The target is an integrase SAM-like N-terminal domain-containing protein from an unclassified Mycobacterium.

Target sequence: MASIHAQKNRTGNTYRLLWRQDGRQRSLTFANLPATERFKIPLEEHGPDEALRIIELGEIGCHVPTVTEWLYTHIENLAGVKPATLARYRTYVARDIDPAFGSLPVSAVTENTIAKWVKRLGGSGKTIANKHGFLSGALFSP

Starting binder, 64 residues: PSEQELDRIVFRIYVLVAVINQLLQELKESDSPAEKAKLTRDIRRFSKKLESAIDEAIEVIKNQ

Predicted structure:
Amino acid sequence: MASIHAQKNRTGNTYRLLWRQDGRQRSLTFANLPATERFKIPLEEHGPDEALRIIELGEIGCHVPTVTEWLYTHIENLAGVKPATLARYRTYVARDIDPAFGSLPVSAVTENTIAKWVKRLGGSGKTIANKHGFLSGALFSP
Amino acid sequence: PSEQELDRIVFRIYVLVAVINQLLQELKESDSPAEKAKLTRDIRRFSKKLESAIDEAIEVIKNQ
């Protein structure tokens, strides 16, 4: 549980977000209440270490394309692939990948992300293998 | 849209400023050379992230 305390000083109000972590009292002080309340949410849901990691990944993600952006660029750059196959890959992106994790920065995708996604895929084993092969090739090939 | 992107960057800036201020307080209060060295490295790391976030905000504003 975290709490917000307003503090008045000579230049205006500041807002201290307080919580306990590992038996210690911890805090962050913000310049405005909306930012304080906004950070309190992930802090309480995920804990302080993960909340800060989300902020750090957001910076990295801003400089790295999303999974969906990366995959469409990858498809555009494929050589020697039939038009019907390219269309199928675009369908994989739109239907199976983008809704699941397409908005993640491509640098945030792990093998666990892919494994969970593969387990949730429907269809034949061949179709699942084709989708997995496309995604693995696009993310891990130089 | 660019307004949502700018909002996310501004939020990151606010959090980064809060983190750096807290680390500076801890550095001021610390008596341990090892702890001070770690705090200094962390402050520098977050300061670089803050600079990057500001650059991103500037680019978004320029492209509006």

Structures and outcomes here all come from a prediction model, and real binding may differ.

The binder's first helix makes most of the contact. Its Phe11 rests against target Ala35, Arg38, Phe39 and Ile55, with Val15 and Leu16 sharing this largely nonpolar patch. Binder Ala18, Val19 and Gln22 meet the target strand around Leu28, and Asp7 pairs with target Arg38. From the second helix, Arg45, Phe46 and Lys49 reach target Glu56. Each variant alters the reference, the best binder so far, which is initially this one.

## Variant 1

Compared with the reference, the binder carrying p.Phe11Met + p.Tyr14Leu shows a predicted loss of affinity. Phe11 fills the patch around target Phe39, and Tyr14 lies against target Asn32 and Ala35. With both rings gone, no reliable pose emerges. Flexible methionine may fill the patch less well, though either change could be responsible.

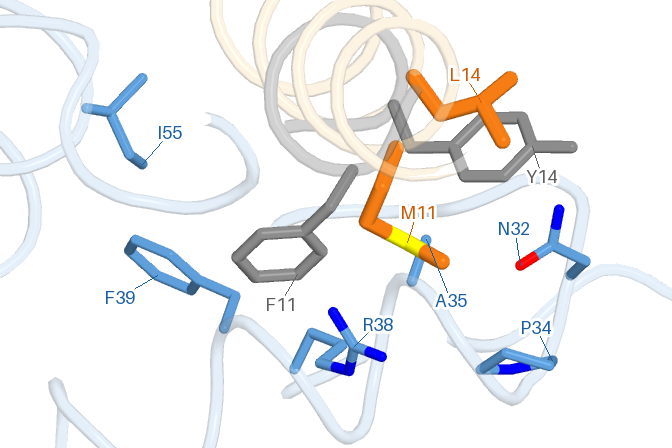
Close-up of p.Phe11Met + p.Tyr14Leu near target Asn32, Ala35 and Phe39, with old side chains gray, new ones orange and target residues blue. Each close-up shows one of several predicted models, with close polar atoms joined by dashes; some don't hold up in repeat predictions, and the text doesn't count them.

## Variant 2

For p.Arg12Tyr + p.Val19Tyr, the interface is predicted to bind about as well as before. Tyr12 keeps target Ile55 but trades Gly58 and Glu59 for Glu56. Tyr19 leaves target Leu28 for Pro48 and Leu52 and hydrogen-bonds to Arg26. The binder shifts, with Val15 moving from target Ile55 to Leu52, and gains and losses seem to cancel.

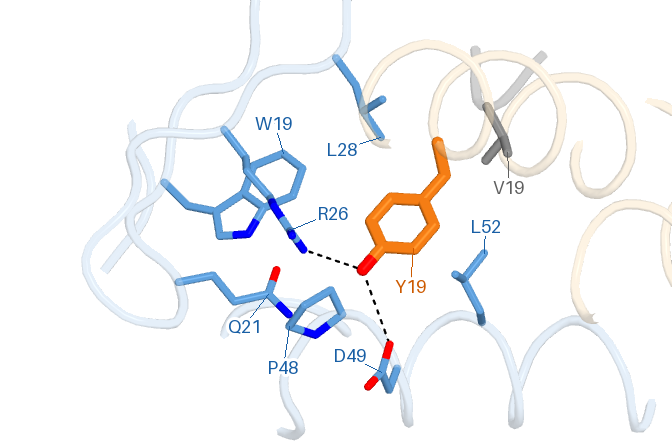
Close-up of p.Val19Tyr with target Arg26, Leu28, Pro48 and Leu52.

## Variant 3

By the model's reckoning, p.Ser52Asn binds about as well as the reference. Ser52, on the second helix, only grazes target Glu59, and asparagine finds no lasting partner. This polar swap appears too peripheral to matter.

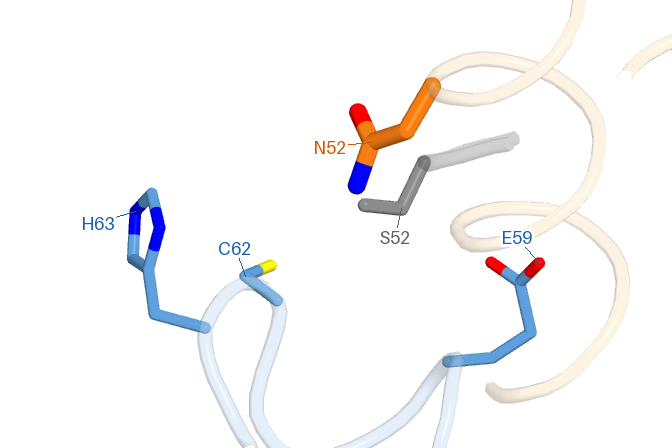
Close-up of p.Ser52Asn with target Glu59, Cys62 and His63.

## Variant 4

With p.Tyr14Arg + p.Gln22Arg, the binder is expected to grip the target worse. In the reference, Tyr14 covers target Asn32 and Ala35, while Gln22 hydrogen-bonds to Ser27 and leans on Leu28. The variant cannot be placed confidently. Long cationic side chains may suit a face bearing target Arg26 and Arg38 poorly.

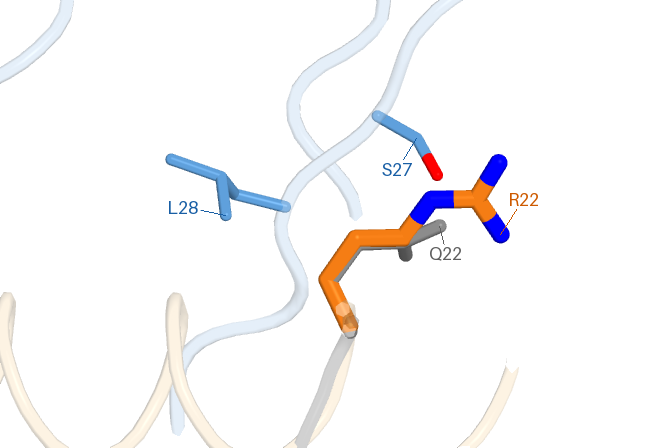
p.Gln22Arg overlaid on the reference pose, beside target Ser27 and Leu28.

## Variant 5

The binder carrying p.Phe11Met + p.Val19Ile loses predicted affinity relative to the reference. Isoleucine adds just one carbon where Val19 meets target Leu28, yet no dependable pose remains. Met11 has now featured in two losses, which casts suspicion on removing the ring beside target Phe39.

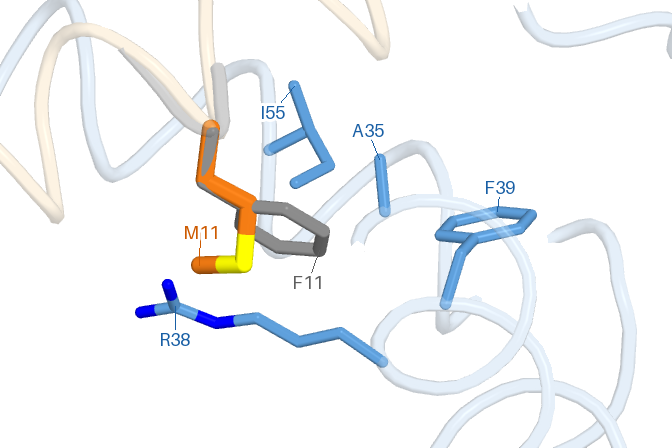
p.Phe11Met overlaid on the reference pose, among target Ala35, Arg38, Phe39 and Ile55.

## Variant 6

For p.Phe11Arg + p.Arg12Ile, the modelled interface binds worse. The model settles on no clear arrangement. Arg11 would bring positive charge into a greasy patch beside target Arg38, and short, branched isoleucine may not span Ile55, Gly58 and Glu59 as Arg12 does.

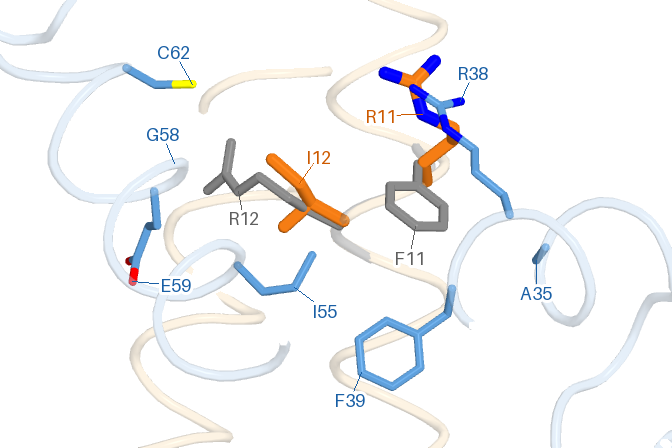
p.Phe11Arg + p.Arg12Ile overlaid on the reference pose, near target Arg38, Phe39, Ile55 and Gly58.

## Variant 7

The model rates p.Val15Leu + p.Glu56Arg a weaker binder than the reference. Val15 nestles against target Phe39 and Ile55, whereas the binder's Glu56 merely brushes target His63. The variant's pose is uncertain. Leucine may crowd the interface's center, though the charge reversal could also contribute.

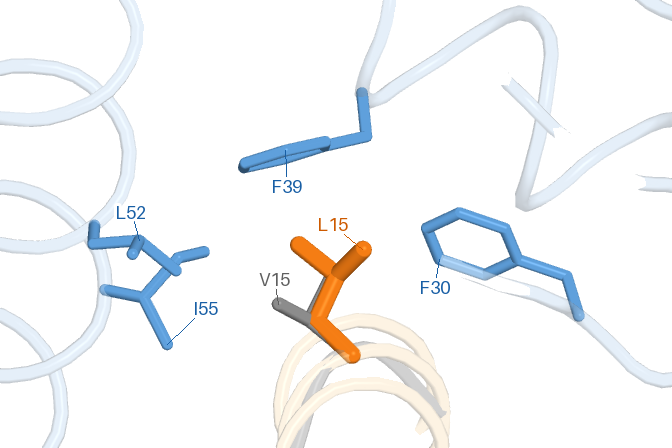
p.Val15Leu overlaid on the reference pose, among target Phe30, Phe39, Leu52 and Ile55.

## Variant 8

With p.Val15Met + p.Glu56Arg, the predicted grip is worse. Methionine is more pliable than leucine, but again no convincing pose forms. Space against target Phe39 and Ile55 may be tight, although both variants share binder Arg56, so size at position 15 is not established as the cause.

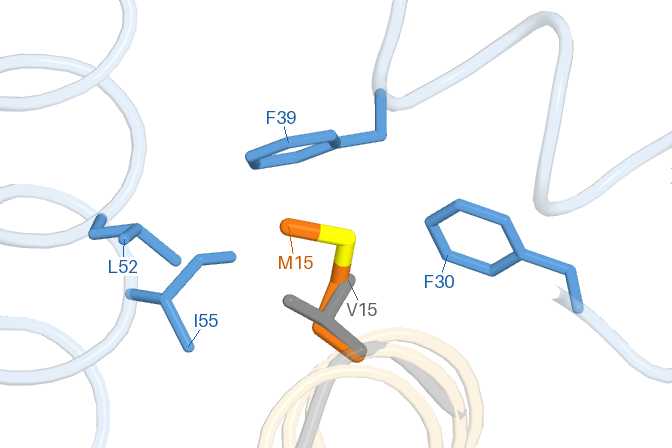
p.Val15Met overlaid on the reference pose, among target Phe30, Phe39, Leu52 and Ile55.

## Variant 9

Against the reference, the binder carrying p.Arg45Lys + p.Ser52Asp shows essentially unchanged predicted affinity. Lys45 drops arginine's salt bridge to target Glu56, and Asp52 makes no stable contact. The binder shifts and its Arg12 leaves target Gly58. That bridge seems dispensable, perhaps because water competes for exposed charges.

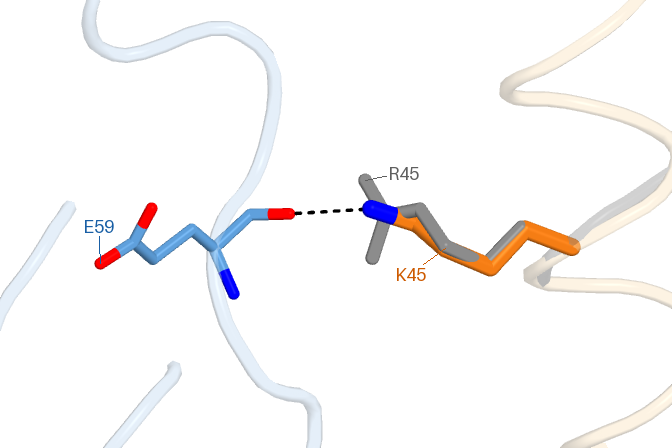
p.Arg45Lys near target Glu59, with the reference overlaid on the new pose.

## Variant 10

For p.Phe11Gln + p.Ala18Leu, the interface is computed to bind worse. No trustworthy pose is found. Glutamine offers a polar amide to the patch Phe11 covers, and leucine may be too bulky where Ala18 sits close to target Leu28 and Phe30.

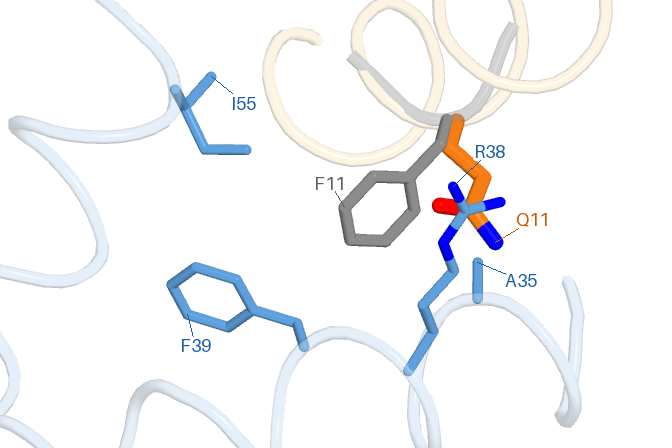
p.Phe11Gln overlaid on the reference pose, among target Ala35, Arg38, Phe39 and Ile55.

## Variant 11

In the model's estimate, p.Phe11Trp + p.Glu26Arg is a weaker binder than the reference. The binder's placement becomes doubtful. Tryptophan stays aromatic, but its double ring may not fit between target Ala35 and Ile55. Binder Glu26 only skims target Arg26, and arginine there could introduce repulsion.

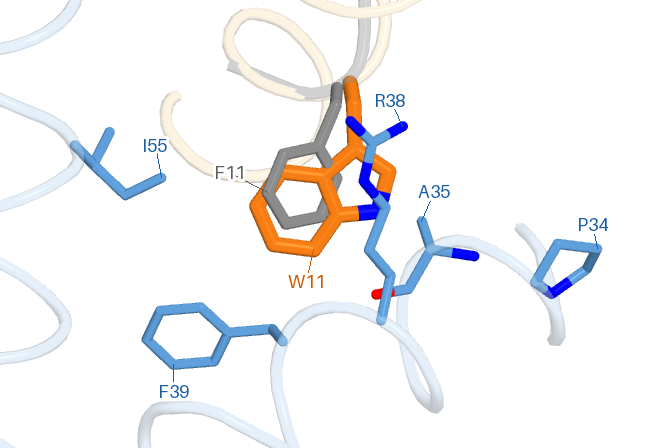
p.Phe11Trp overlaid on the reference pose, near target Pro34, Ala35, Phe39 and Ile55.

## Variant 12

With p.Phe11Trp + p.Val15Asp, the binder is predicted to hold the target less well. Both original residues touch target Phe39 and Ile55, and their replacements yield no reliable pose. Besides tryptophan's bulk, burying aspartate's charge against these nonpolar residues is probably costly.

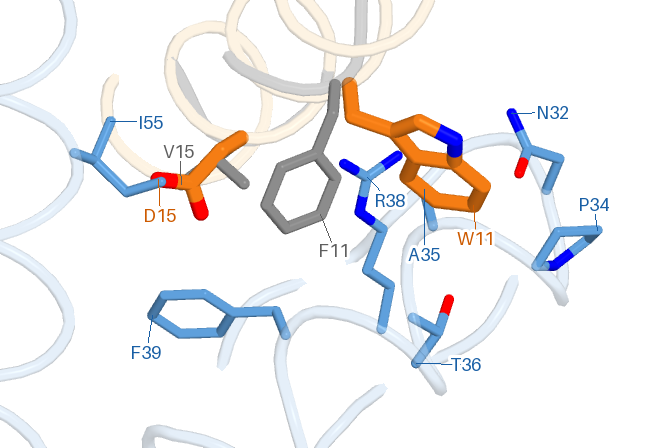
p.Phe11Trp + p.Val15Asp overlaid on the reference pose, near target Ala35, Phe39 and Ile55.

## Variant 13

Compared with the reference, the binder carrying p.Gln4Glu + p.Arg8Tyr shows a large gain in predicted affinity. Arg8 hardly reaches target Arg38, a like charge, whereas Tyr8 lies against Gly58 and His63. Glycine, lacking a side chain, leaves room for a flat ring. Binder Val15 also gains target Phe30. Gln4 has no steady partner and Glu4 sits near the similarly charged target Glu69, so tyrosine is the likelier contributor, though it is not tested alone. Both changes enter the reference.

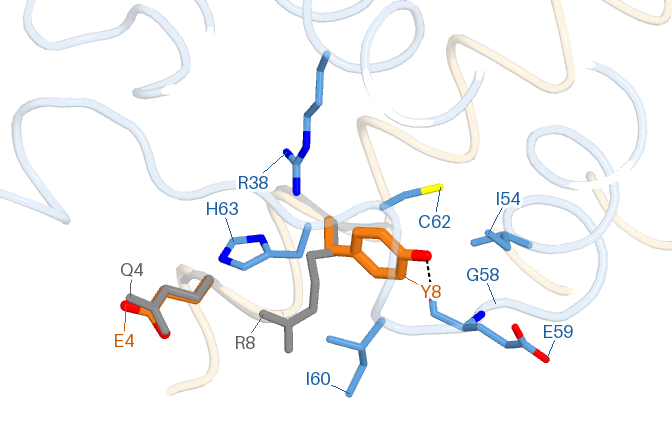
p.Gln4Glu + p.Arg8Tyr near target Arg38, Gly58 and His63, with the previous reference overlaid on the new pose.

## Variant 14

For p.Glu4Asn + p.Tyr8Phe, the predicted interface binds far worse. Asparagine removes the charge near target Glu69, and phenylalanine keeps the ring that meets Gly58 and His63, yet the pose becomes unreliable. Tyrosine's hydroxyl may matter, or asparagine may weaken the start of the helix. The contacts do not explain the loss.

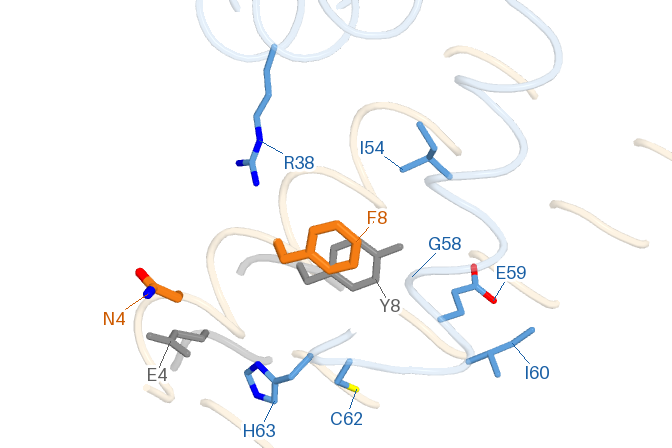
Close-up of p.Glu4Asn + p.Tyr8Phe with target Gly58, Ile60 and His63.

## Variant 15

By the model's reckoning, p.Lys49Val is a stronger binder than the reference. Lysine and valine both rest on target Glu56, and the lysine makes no salt bridge there. A compact side chain may pack with less loss of freedom, but the contacts leave the reason open. Val49 is carried forward.

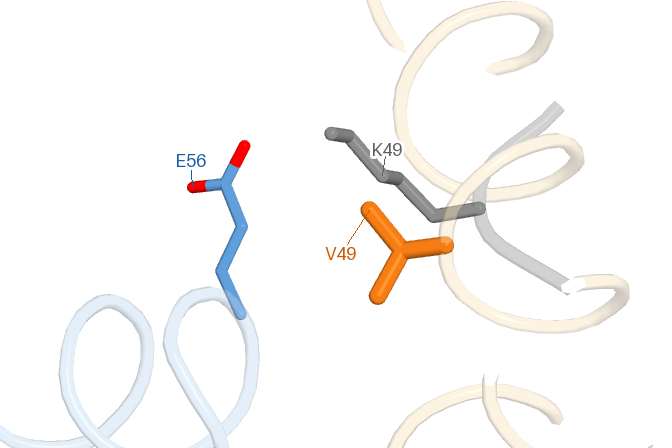
Close-up of p.Lys49Val with target Glu56.

## Variant 16

With p.Gln22Glu + p.Glu56Leu, the expected grip is far worse. Gln22 leans on target Leu28, but Glu22 loses that contact and the binder shifts. Binder position 56 has no steady partner before or after. A charge may be unwelcome beside Leu28, although an indirect effect of Leu56 remains possible.

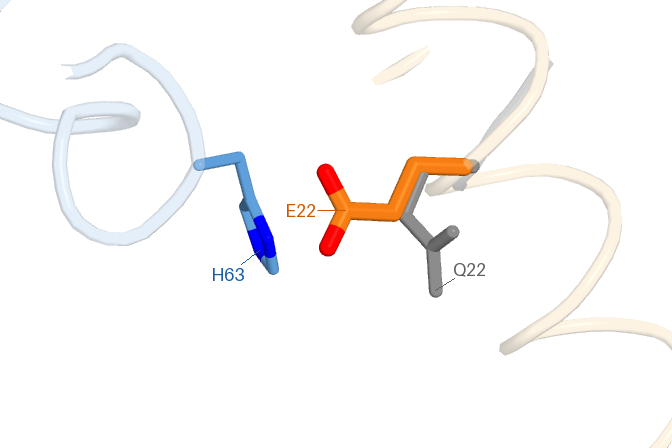
p.Gln22Glu with target His63 drawn and the reference overlaid on the new pose.

## Variant 17

The binder carrying p.Phe11Tyr + p.Tyr14Asn gains predicted affinity over the reference. Tyr11 keeps phenylalanine's contacts with target Ala35, Arg38, Phe39 and Ile55, consistent with a site suited to a single six-membered ring. Asn14 still touches target Ala35 and now hydrogen-bonds to Asn32, on which Tyr14 only rests. That bond plausibly helps, but the two effects are not separated. Both changes are kept.

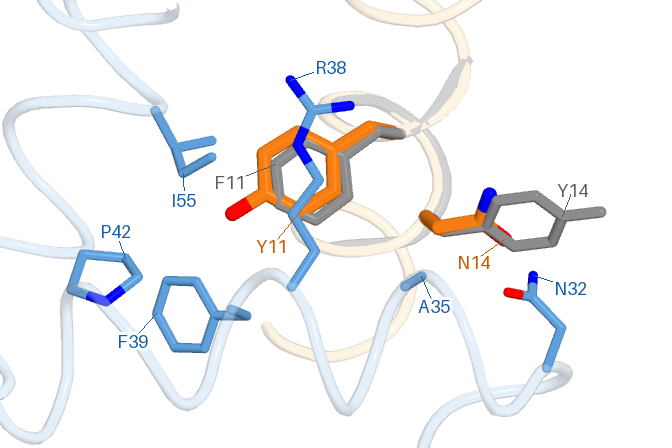
p.Phe11Tyr + p.Tyr14Asn near target Asn32, Ala35, Phe39 and Ile55, with the previous reference overlaid on the new pose.

## Variant 18

For p.Asn14Asp + p.Lys48Arg, the modelled interface binds much the same. Aspartate, shaped like asparagine, retains the hydrogen bond to target Asn32 and the contact with Ala35. Neither residue at binder position 48 engages the target steadily, and Arg45 stops packing on target Glu56 without evident cost. The reference stands.

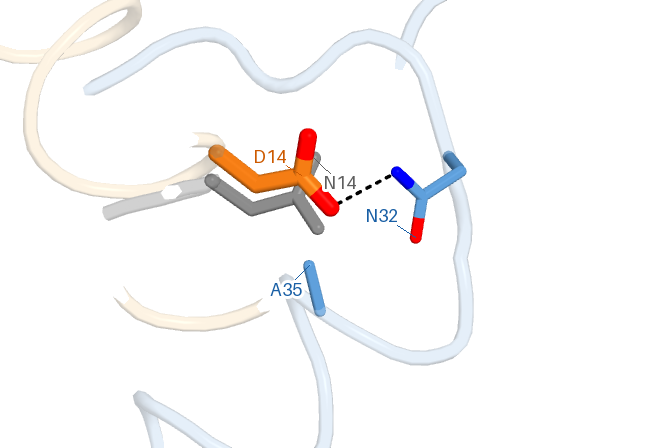
Close-up of p.Asn14Asp with target Asn32 and Ala35.

## The resulting design

The best design is variant 17, carrying p.Gln4Glu + p.Arg8Tyr + p.Phe11Tyr + p.Tyr14Asn + p.Lys49Val. It has a confidently modelled interface and is predicted to bind far better than the start.

Final sequence: PSEEELDYIVYRINVLVAVINQLLQELKESDSPAEKAKLTRDIRRFSKVLESAIDEAIEVIKNQ

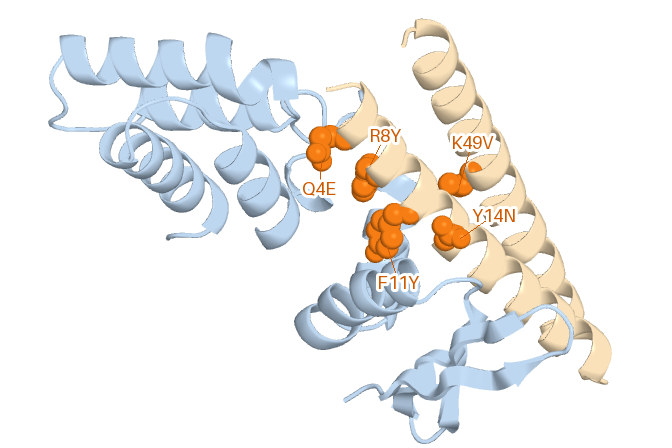
The final complex, with the target pale blue, the binder pale orange and side chains that differ from the start as orange spheres.

## What the target favors

The predictions favor a helix laying nonpolar side chains across target Leu28, Phe30, Phe39 and Ile55. Binder position 11 suits phenylalanine or tyrosine, supported by small Val15 and Ala18, with Leu16 and Val19 alongside. Tyrosine at position 8 covers target Gly58 and, in the final model, Ile60. Position 14 suits a short hydrogen-bonding partner for target Asn32, either asparagine or aspartate.

Around this core, the predictions favor neutral Gln22 beside target Leu28 and valine at 49 against target Glu56. Binder Asp7 and Glu26 pair with target Arg38 and Arg26, while positions 45, 48 and 52 tolerate the polar swaps tried.

Changes to avoid are non-aromatic residues or tryptophan at 11, larger or charged residues at 15, leucine at 18, charge at 22, and the pairing of Asn4 with Phe8. These cautions all come from double changes, so individual blame remains an inference.